Researcher: The target is the nucleoid-associated protein CbuK_1603 from Coxiella burnetii.

Target sequence: MIGGKFNLGSLMKNAKKIQEMMQKAQDELAKIRVTGESGAGMVKLTMTAQHEVVEMNLDDELLKESKEVIEDLIKAALNDANQKILKITQEKMMSAGSLFGGNESDNEET

Starting minibinder: SKELKKDLRKIIEENLKERMEKSKPNSFNIVKQLAEALKKAGIDSITIDVLGVEIELSSDASDEEIQKFVDRFQEIMKKHELKIYDEPLDQLN

Predicted starting complex, target first:
Amino acid sequence: MIGGKFNLGSLMKNAKKIQEMMQKAQDELAKIRVTGESGAGMVKLTMTAQHEVVEMNLDDELLKESKEVIEDLIKAALNDANQKILKITQEKMMSAGSLFGGNESDNEET
Amino acid sequence: SKELKKDLRKIIEENLKERMEKSKPNSFNIVKQLAEALKKAGIDSITIDVLGVEIELSSDASDEEIQKFVDRFQEIMKKHELKIYDEPLDQLN
Repeated sequence: MIGGKFNLGSLMKNAKKIQEMMQKAQDELAKIRVTGESGAGMVKLTMTAQHEVVEMNLDDELLKESKEVIEDLIKAALNDANQKILKITQEKMMSAGSLFGGNESDNEET
Repeated sequence: SKELKKDLRKIIEENLKERMEKSKPNSFNIVKQLAEALKKAGIDSITIDVLGVEIELSSDASDEEIQKFVDRFQEIMKKHELKIYDEPLDQLN
């Protein structure tokens, strides 16, 4: 009965709880940092889960390479870090996914 | 159920936007340093592929152009992060 009908009071209560837990998950993400690397360490960068690059180191020998090599190695290091960040973000949200699952009443058979 | 999904998606997007806005000053400085290193190396510009989207940075980029580069990078990442929530939100039927 309750789970099968529109209930504005219940939706508002659940929305606030979900918002609080989403905020907690995003606060945890704010602490996450990863290192992306390429070119055997010629590019090293640190990226946050806010998609902020907070540190980048380019080996001096890299800057002697062609433009194409520099572009390729920066791309590779950024995408390495981006993929790590997206994976961690997805894992944190899957942990919070039980809050998105409105099928709590149906969980005993799953 | 569609209204709940829409509300939750809006909350998620707003929280992500706020989190990313607080972070922009650090990326600005890093991109500015990259532009300066490129200038010292005699390189006029580079094009960086971010998840299939190309964005360009000039070694002579103004502060405004550097900020646009940072904004574009973060918009690309914001779009990809928001897709992570599509499946969990679809579970709210």

Modeller: All structures and outcomes here come from computing and comparing predictions, not from measurement.

Researcher: What does the first round, N26→V + M77→L + P88→L, do for the binder?

Modeller: It performs about the same in silico, so the starting design remains the baseline. V26 still touches target E52 but cannot make asparagine's hydrogen bond. L77 keeps target H51 and loses N82, while L88 reaches target M93, where proline has no stable partner. The pose shifts, and these gains and losses may cancel.

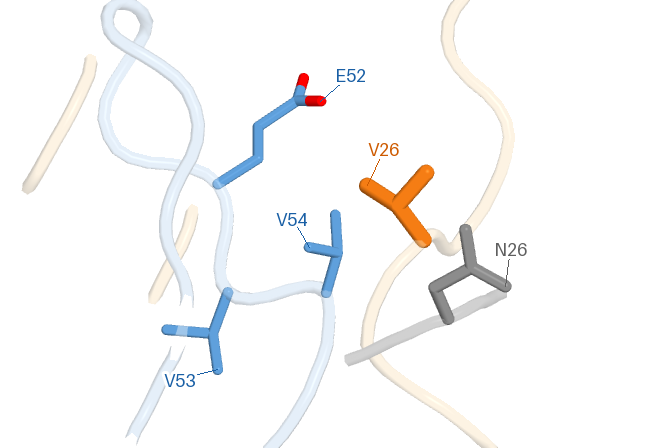
Binder N26→V beside target E52, V53 and V54, with the old side chain gray, the new one orange and target residues blue. The close-ups each come from a single predicted structure, whose polar contacts are dashed; the text follows the consensus of the predictions, so the two can differ.

Researcher: And S27→L + M77→Q + L92→M?

Modeller: That is predicted to impair binding and is dropped. In the binder's first helix, L27 trades serine's hydrogen bond to the target V53 backbone for nonpolar contact. In the second, Q77 keeps target H51 but loses N82, and residue 92 moves from target G101 to M93. The pose also shifts, and no single change can be blamed.

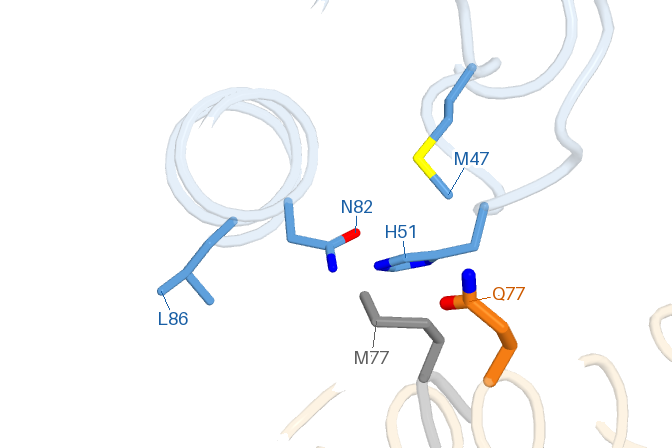
Binder M77→Q with target M47, H51, N82 and L86.

Researcher: What about L8→M + I46→M + V50→L?

Modeller: It underperforms in silico, so the baseline stands. Binder residue 8 leaves target I18 for F100. On the first strand, M46 touches target I74 as well as E71, while residue 50 has no lasting contact either way. Binder L34 loses target M56 and I74, so disturbed hydrophobic packing may contribute.

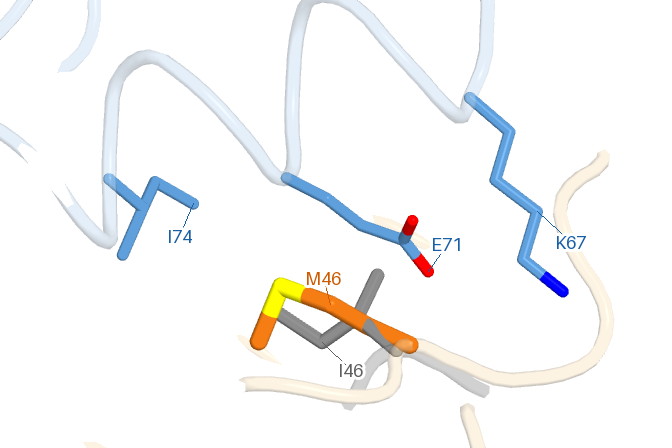
Binder I46→M with target K67, E71 and I74.

Researcher: How does M77→Q fare alone?

Modeller: It is predicted to impair binding severely and is not kept. Methionine lies against target H51 and N82, but with glutamine the binder cannot be placed reliably, leaving no trustworthy new contacts to explain why.

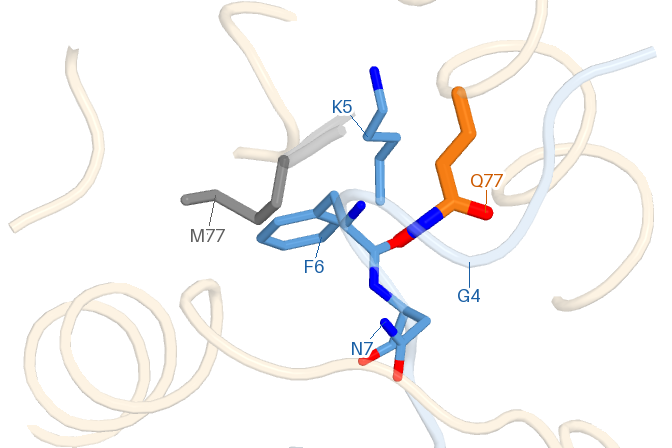
Binder M77→Q near target G4, K5, F6 and N7, with the old binder laid onto the new pose.

Researcher: What happens with I84→Q?

Modeller: This outperforms the baseline in silico and replaces it. On the second helix, isoleucine touches target L86, T89 and Q90, whereas glutamine keeps only L86. The benefit may therefore come from the accompanying shift in pose: binder L8 meets target Q19, I12 meets target Q26, and N15 hydrogen-bonds to target Q50.

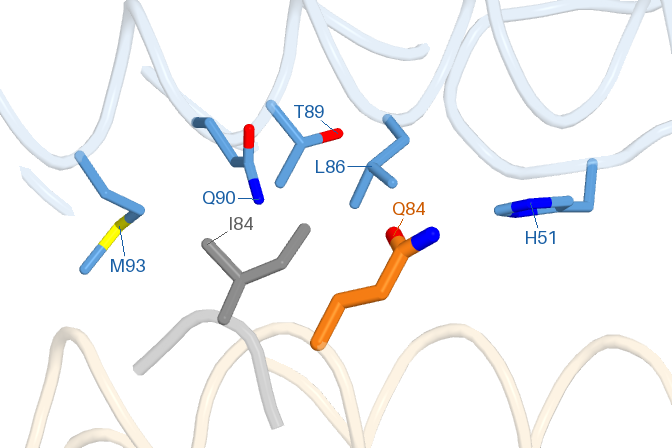
Binder I84→Q with target H51, L86, T89, Q90 and M93.

Researcher: From there, M77→Q + Q84→I + Y85→D?

Modeller: The set underperforms badly in silico and is discarded, with no dependable pose. It reverses the previous change, replaces the methionine against target M47 and H51, and removes a tyrosine that hydrogen-bonds to target Q26 and rests on T89 and M93. A small, charged aspartate seems a poor substitute for that ring, though its effect is not isolated.

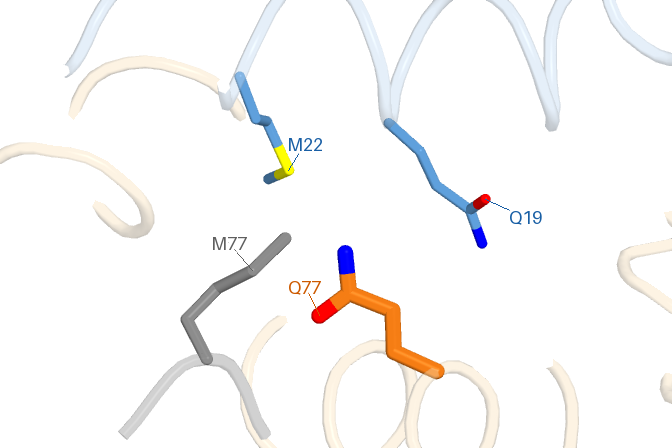
Binder M77→Q near target Q19 and M22, with the old binder superimposed on the new pose.

Researcher: How about N26→M + D49→Y + Y85→Q?

Modeller: Predicted binding is greatly impaired, and the baseline holds. The binder's placement again becomes uncertain. In the baseline, N26 hydrogen-bonds to the target V54 backbone, D49 forms a salt bridge with target K75, and Y85 covers target T89 and M93. Losing the amide, the charge or the ring could each matter.

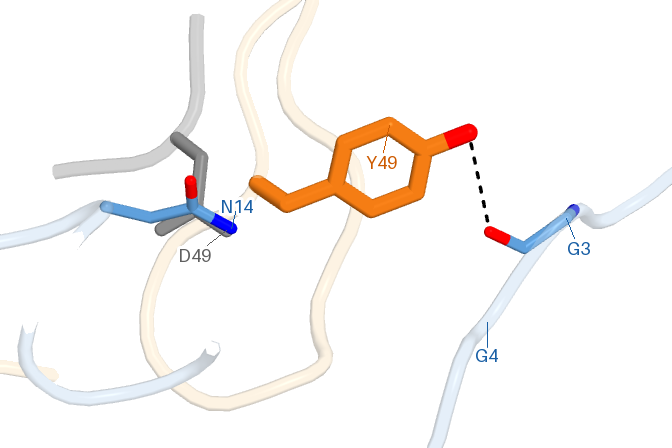
Binder D49→Y near target G3, G4 and N14, with the old binder overlaid on the new pose.

Researcher: What does D7→A do?

Modeller: It makes little difference in silico, so D7 stays. Aspartate only grazes target Q19, while alanine meets target L11 in an altered pose. Binder L4 gains target I2 and F6, perhaps offsetting the first helix's lost contacts with target Q19, Q26 and Q50.

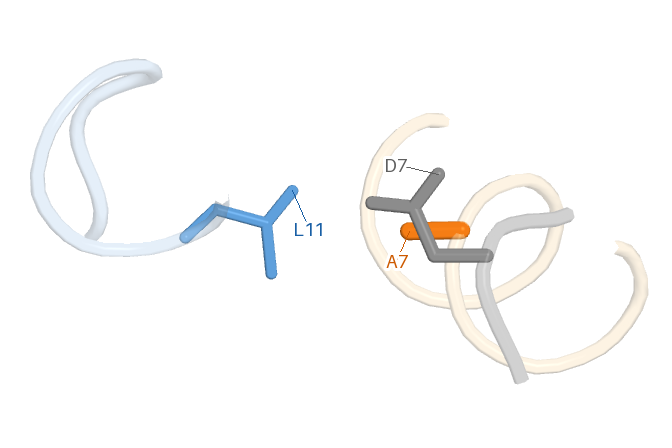
Binder D7→A near target L11, with the old binder laid onto the new pose.

Researcher: And N15→Q + T47→H + P88→F?

Modeller: Predicted binding is essentially unchanged, and so the baseline stays. Binder residue 15 switches its hydrogen bond from target Q50 to Q23. Residue 47 bonds to target E71 through its backbone, which may be why that bond survives. F88 extends beyond target M93 to A96, G97 and F100, yet the set brings no net gain.

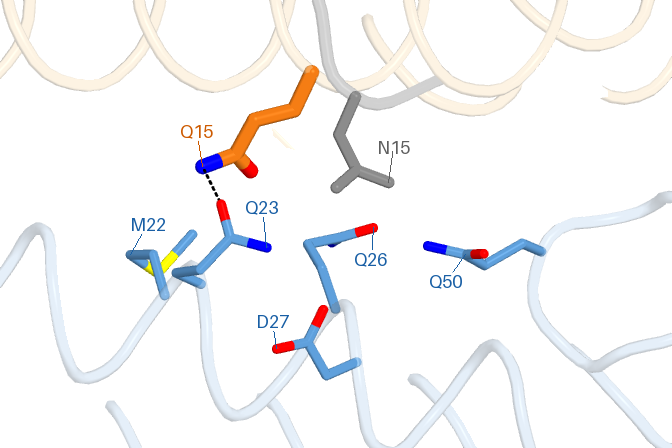
Binder N15→Q with target M22, Q23, Q26, D27 and Q50.

Researcher: What about P88→L by itself?

Modeller: It roughly matches the baseline in silico and is not adopted. Leucine adds target T89 and Q90 to proline's contact with M93. However, binder N15 loses target Q26 and Q50, which may balance the added packing.

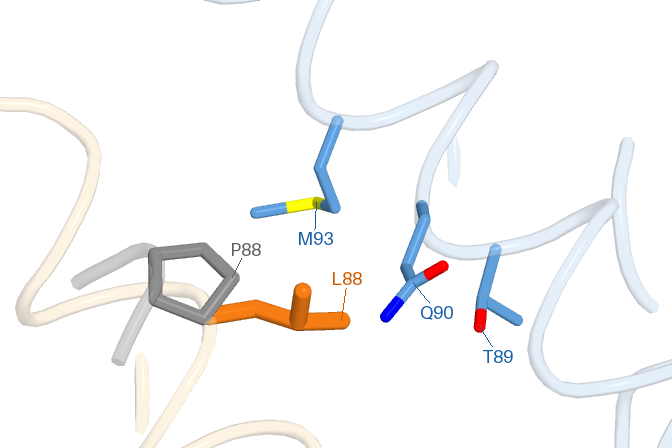
Binder P88→L with target T89, Q90 and M93.

Researcher: And S27→F + I55→L + P88→L?

Modeller: Together they are predicted to improve binding, and all enter the baseline. F27 rests against target V53, which serine only brushes. L88 touches target Q90 as well as M93, while residue 55, on the second strand, has no consistent target contact before or after. Since P88→L alone is neutral, the gain seems to need at least one other change, plausibly the nonpolar cover for target V53.

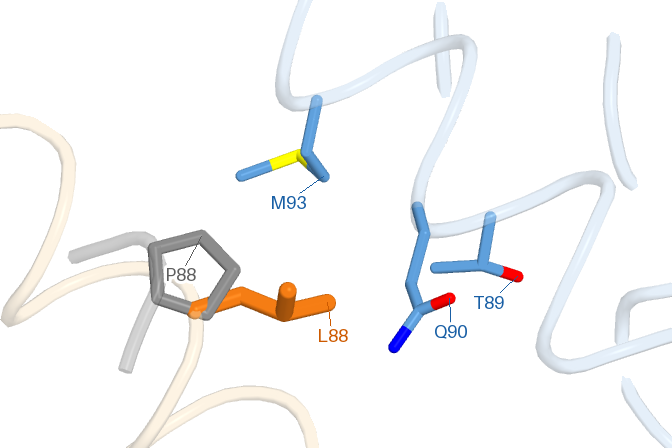
Binder P88→L beside target T89, Q90 and M93.

Researcher: What comes of F27→L + M77→Q + Q84→I?

Modeller: That outperforms in silico and becomes the baseline. L27 retains target V53, and I84 retains target L86. Where methionine simply touches target H51, Q77 hydrogen-bonds to both H51 and N82, as suits an amide that can donate and accept. Those bonds may help, but M77→Q alone does great harm to the starting design's prediction, so its value apparently depends on the rest of the binder.

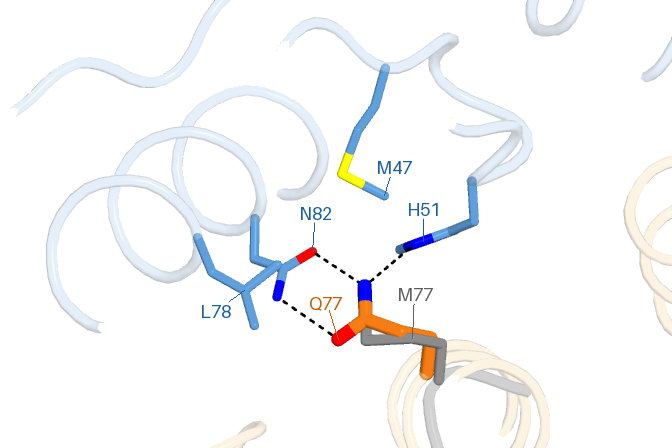
Binder M77→Q with target M47, H51, L78 and N82.

Researcher: How does D7→Q + R19→M + S23→L compare?

Modeller: It is predicted to impair binding and is set aside. Q7 loses aspartate's hydrogen bond to target Q19. M19 keeps target A30 but gives up arginine's contacts with Q50 and E52, and L23, like serine, sits against target E52. Nonpolar side chains may suit this polar, acidic patch poorly.

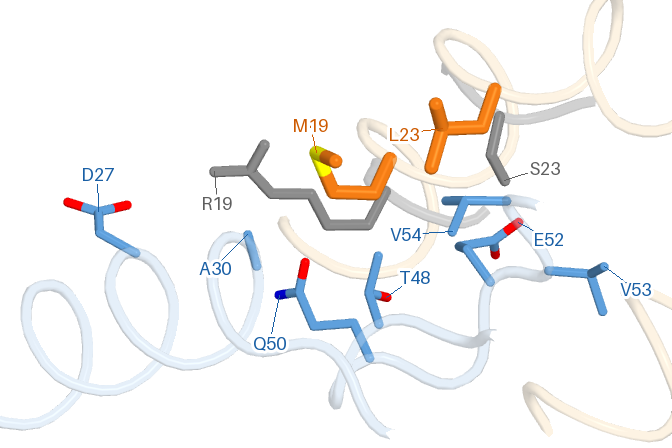
Binder R19→M + S23→L with target D27, A30, T48, Q50, E52, V53 and V54.

Researcher: And S23→K + L88→T + L92→Q?

Modeller: This underperforms by a wide margin in silico, leaving the baseline in place. K23 gains a salt bridge with target E52, but T88 keeps only target M93, losing Q90. Q92 leaves target F100 to touch G97 and hydrogen-bond to the backbone of M93 and M94. Binder I11 also loses target M22. The new polar bonds may not repay the lost hydrophobic contact.

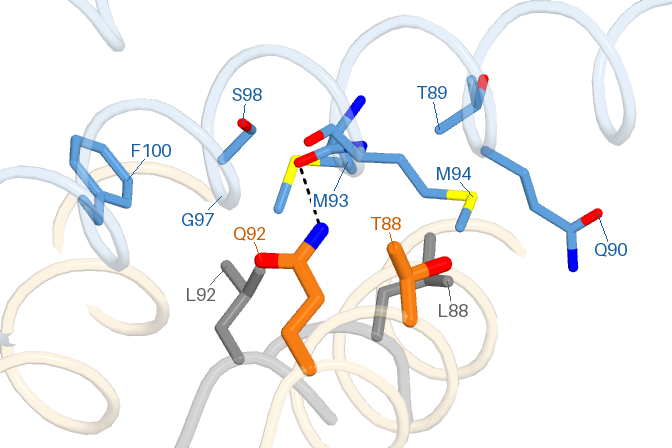
Binder L88→T + L92→Q with target T89, Q90, M93, M94, G97, S98 and F100.

Researcher: What about L8→M + Q77→T + L88→D?

Modeller: These are predicted to impair binding sharply and are not kept. M8 holds target I18 and M22 but loses Q19 and F100. The shorter T77 touches target H51 without glutamine's hydrogen bonds, and charged D88 comes away from target Q90 and M93. The pose moves too, and any of these losses could contribute.

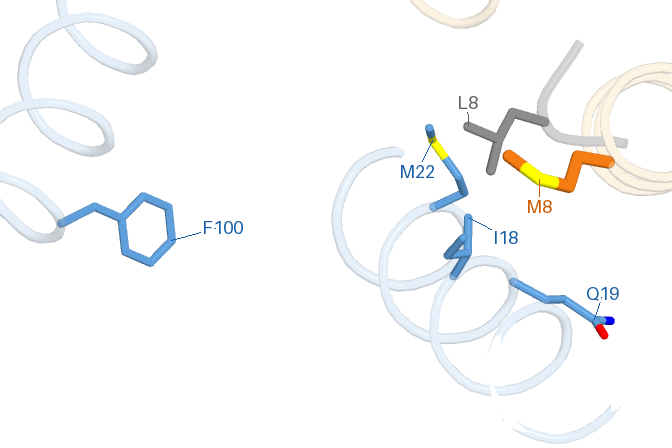
Binder L8→M with target I18, Q19, M22 and F100.

Researcher: Which design is best overall?

Modeller: The one from round twelve, which far outperforms the start in silico and has a confidently predicted interface. It carries S27→L + I55→L + M77→Q + P88→L, with residue 84 back to isoleucine.

Final sequence: SKELKKDLRKIIEENLKERMEKSKPNLFNIVKQLAEALKKAGIDSITIDVLGVELELSSDASDEEIQKFVDRFQEIQKKHELKIYDELLDQLN

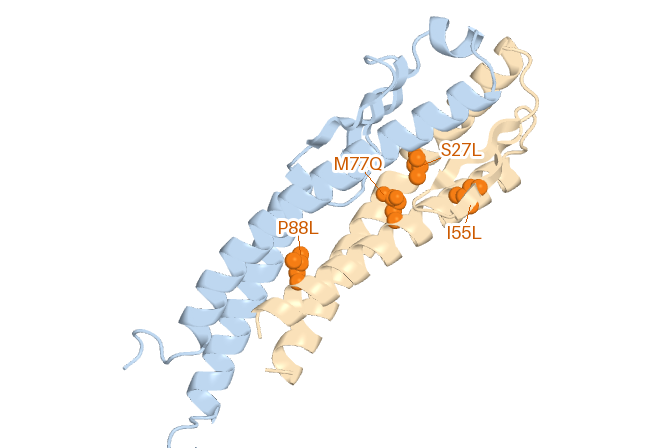
The whole final complex, with the target pale blue, the binder pale orange and side chains that differ from the start as orange spheres.

Researcher: So what does this target want from a binder?

Modeller: The predictions favor hydrophobic contact along both binder helices. On the first, L8, I11 and I12 gather around target M22, while L27, I30 and L34 cover target V53 and M56. On the second, F73 meets target L78, Y85 and L88 meet target M93, and L92 meets target F100.

They also favor well-placed polar partners: binder D49 opposite target K75, R19 beside target Q50 and E52, and backbone hydrogen bonds from strand residues 45 and 47 to target K67 and E71. Glutamine at binder position 77 is favored only in the setting where it bonds to both target H51 and N82, and position 84 can meet target L86 with either isoleucine or glutamine.

The warnings come from combined changes, so they are tentative. The predictions argue against polar or charged replacements for binder L88 and L92, methionine at 8, nonpolar residues at 19 and 23, and giving up the charge of D49 or the ring of Y85.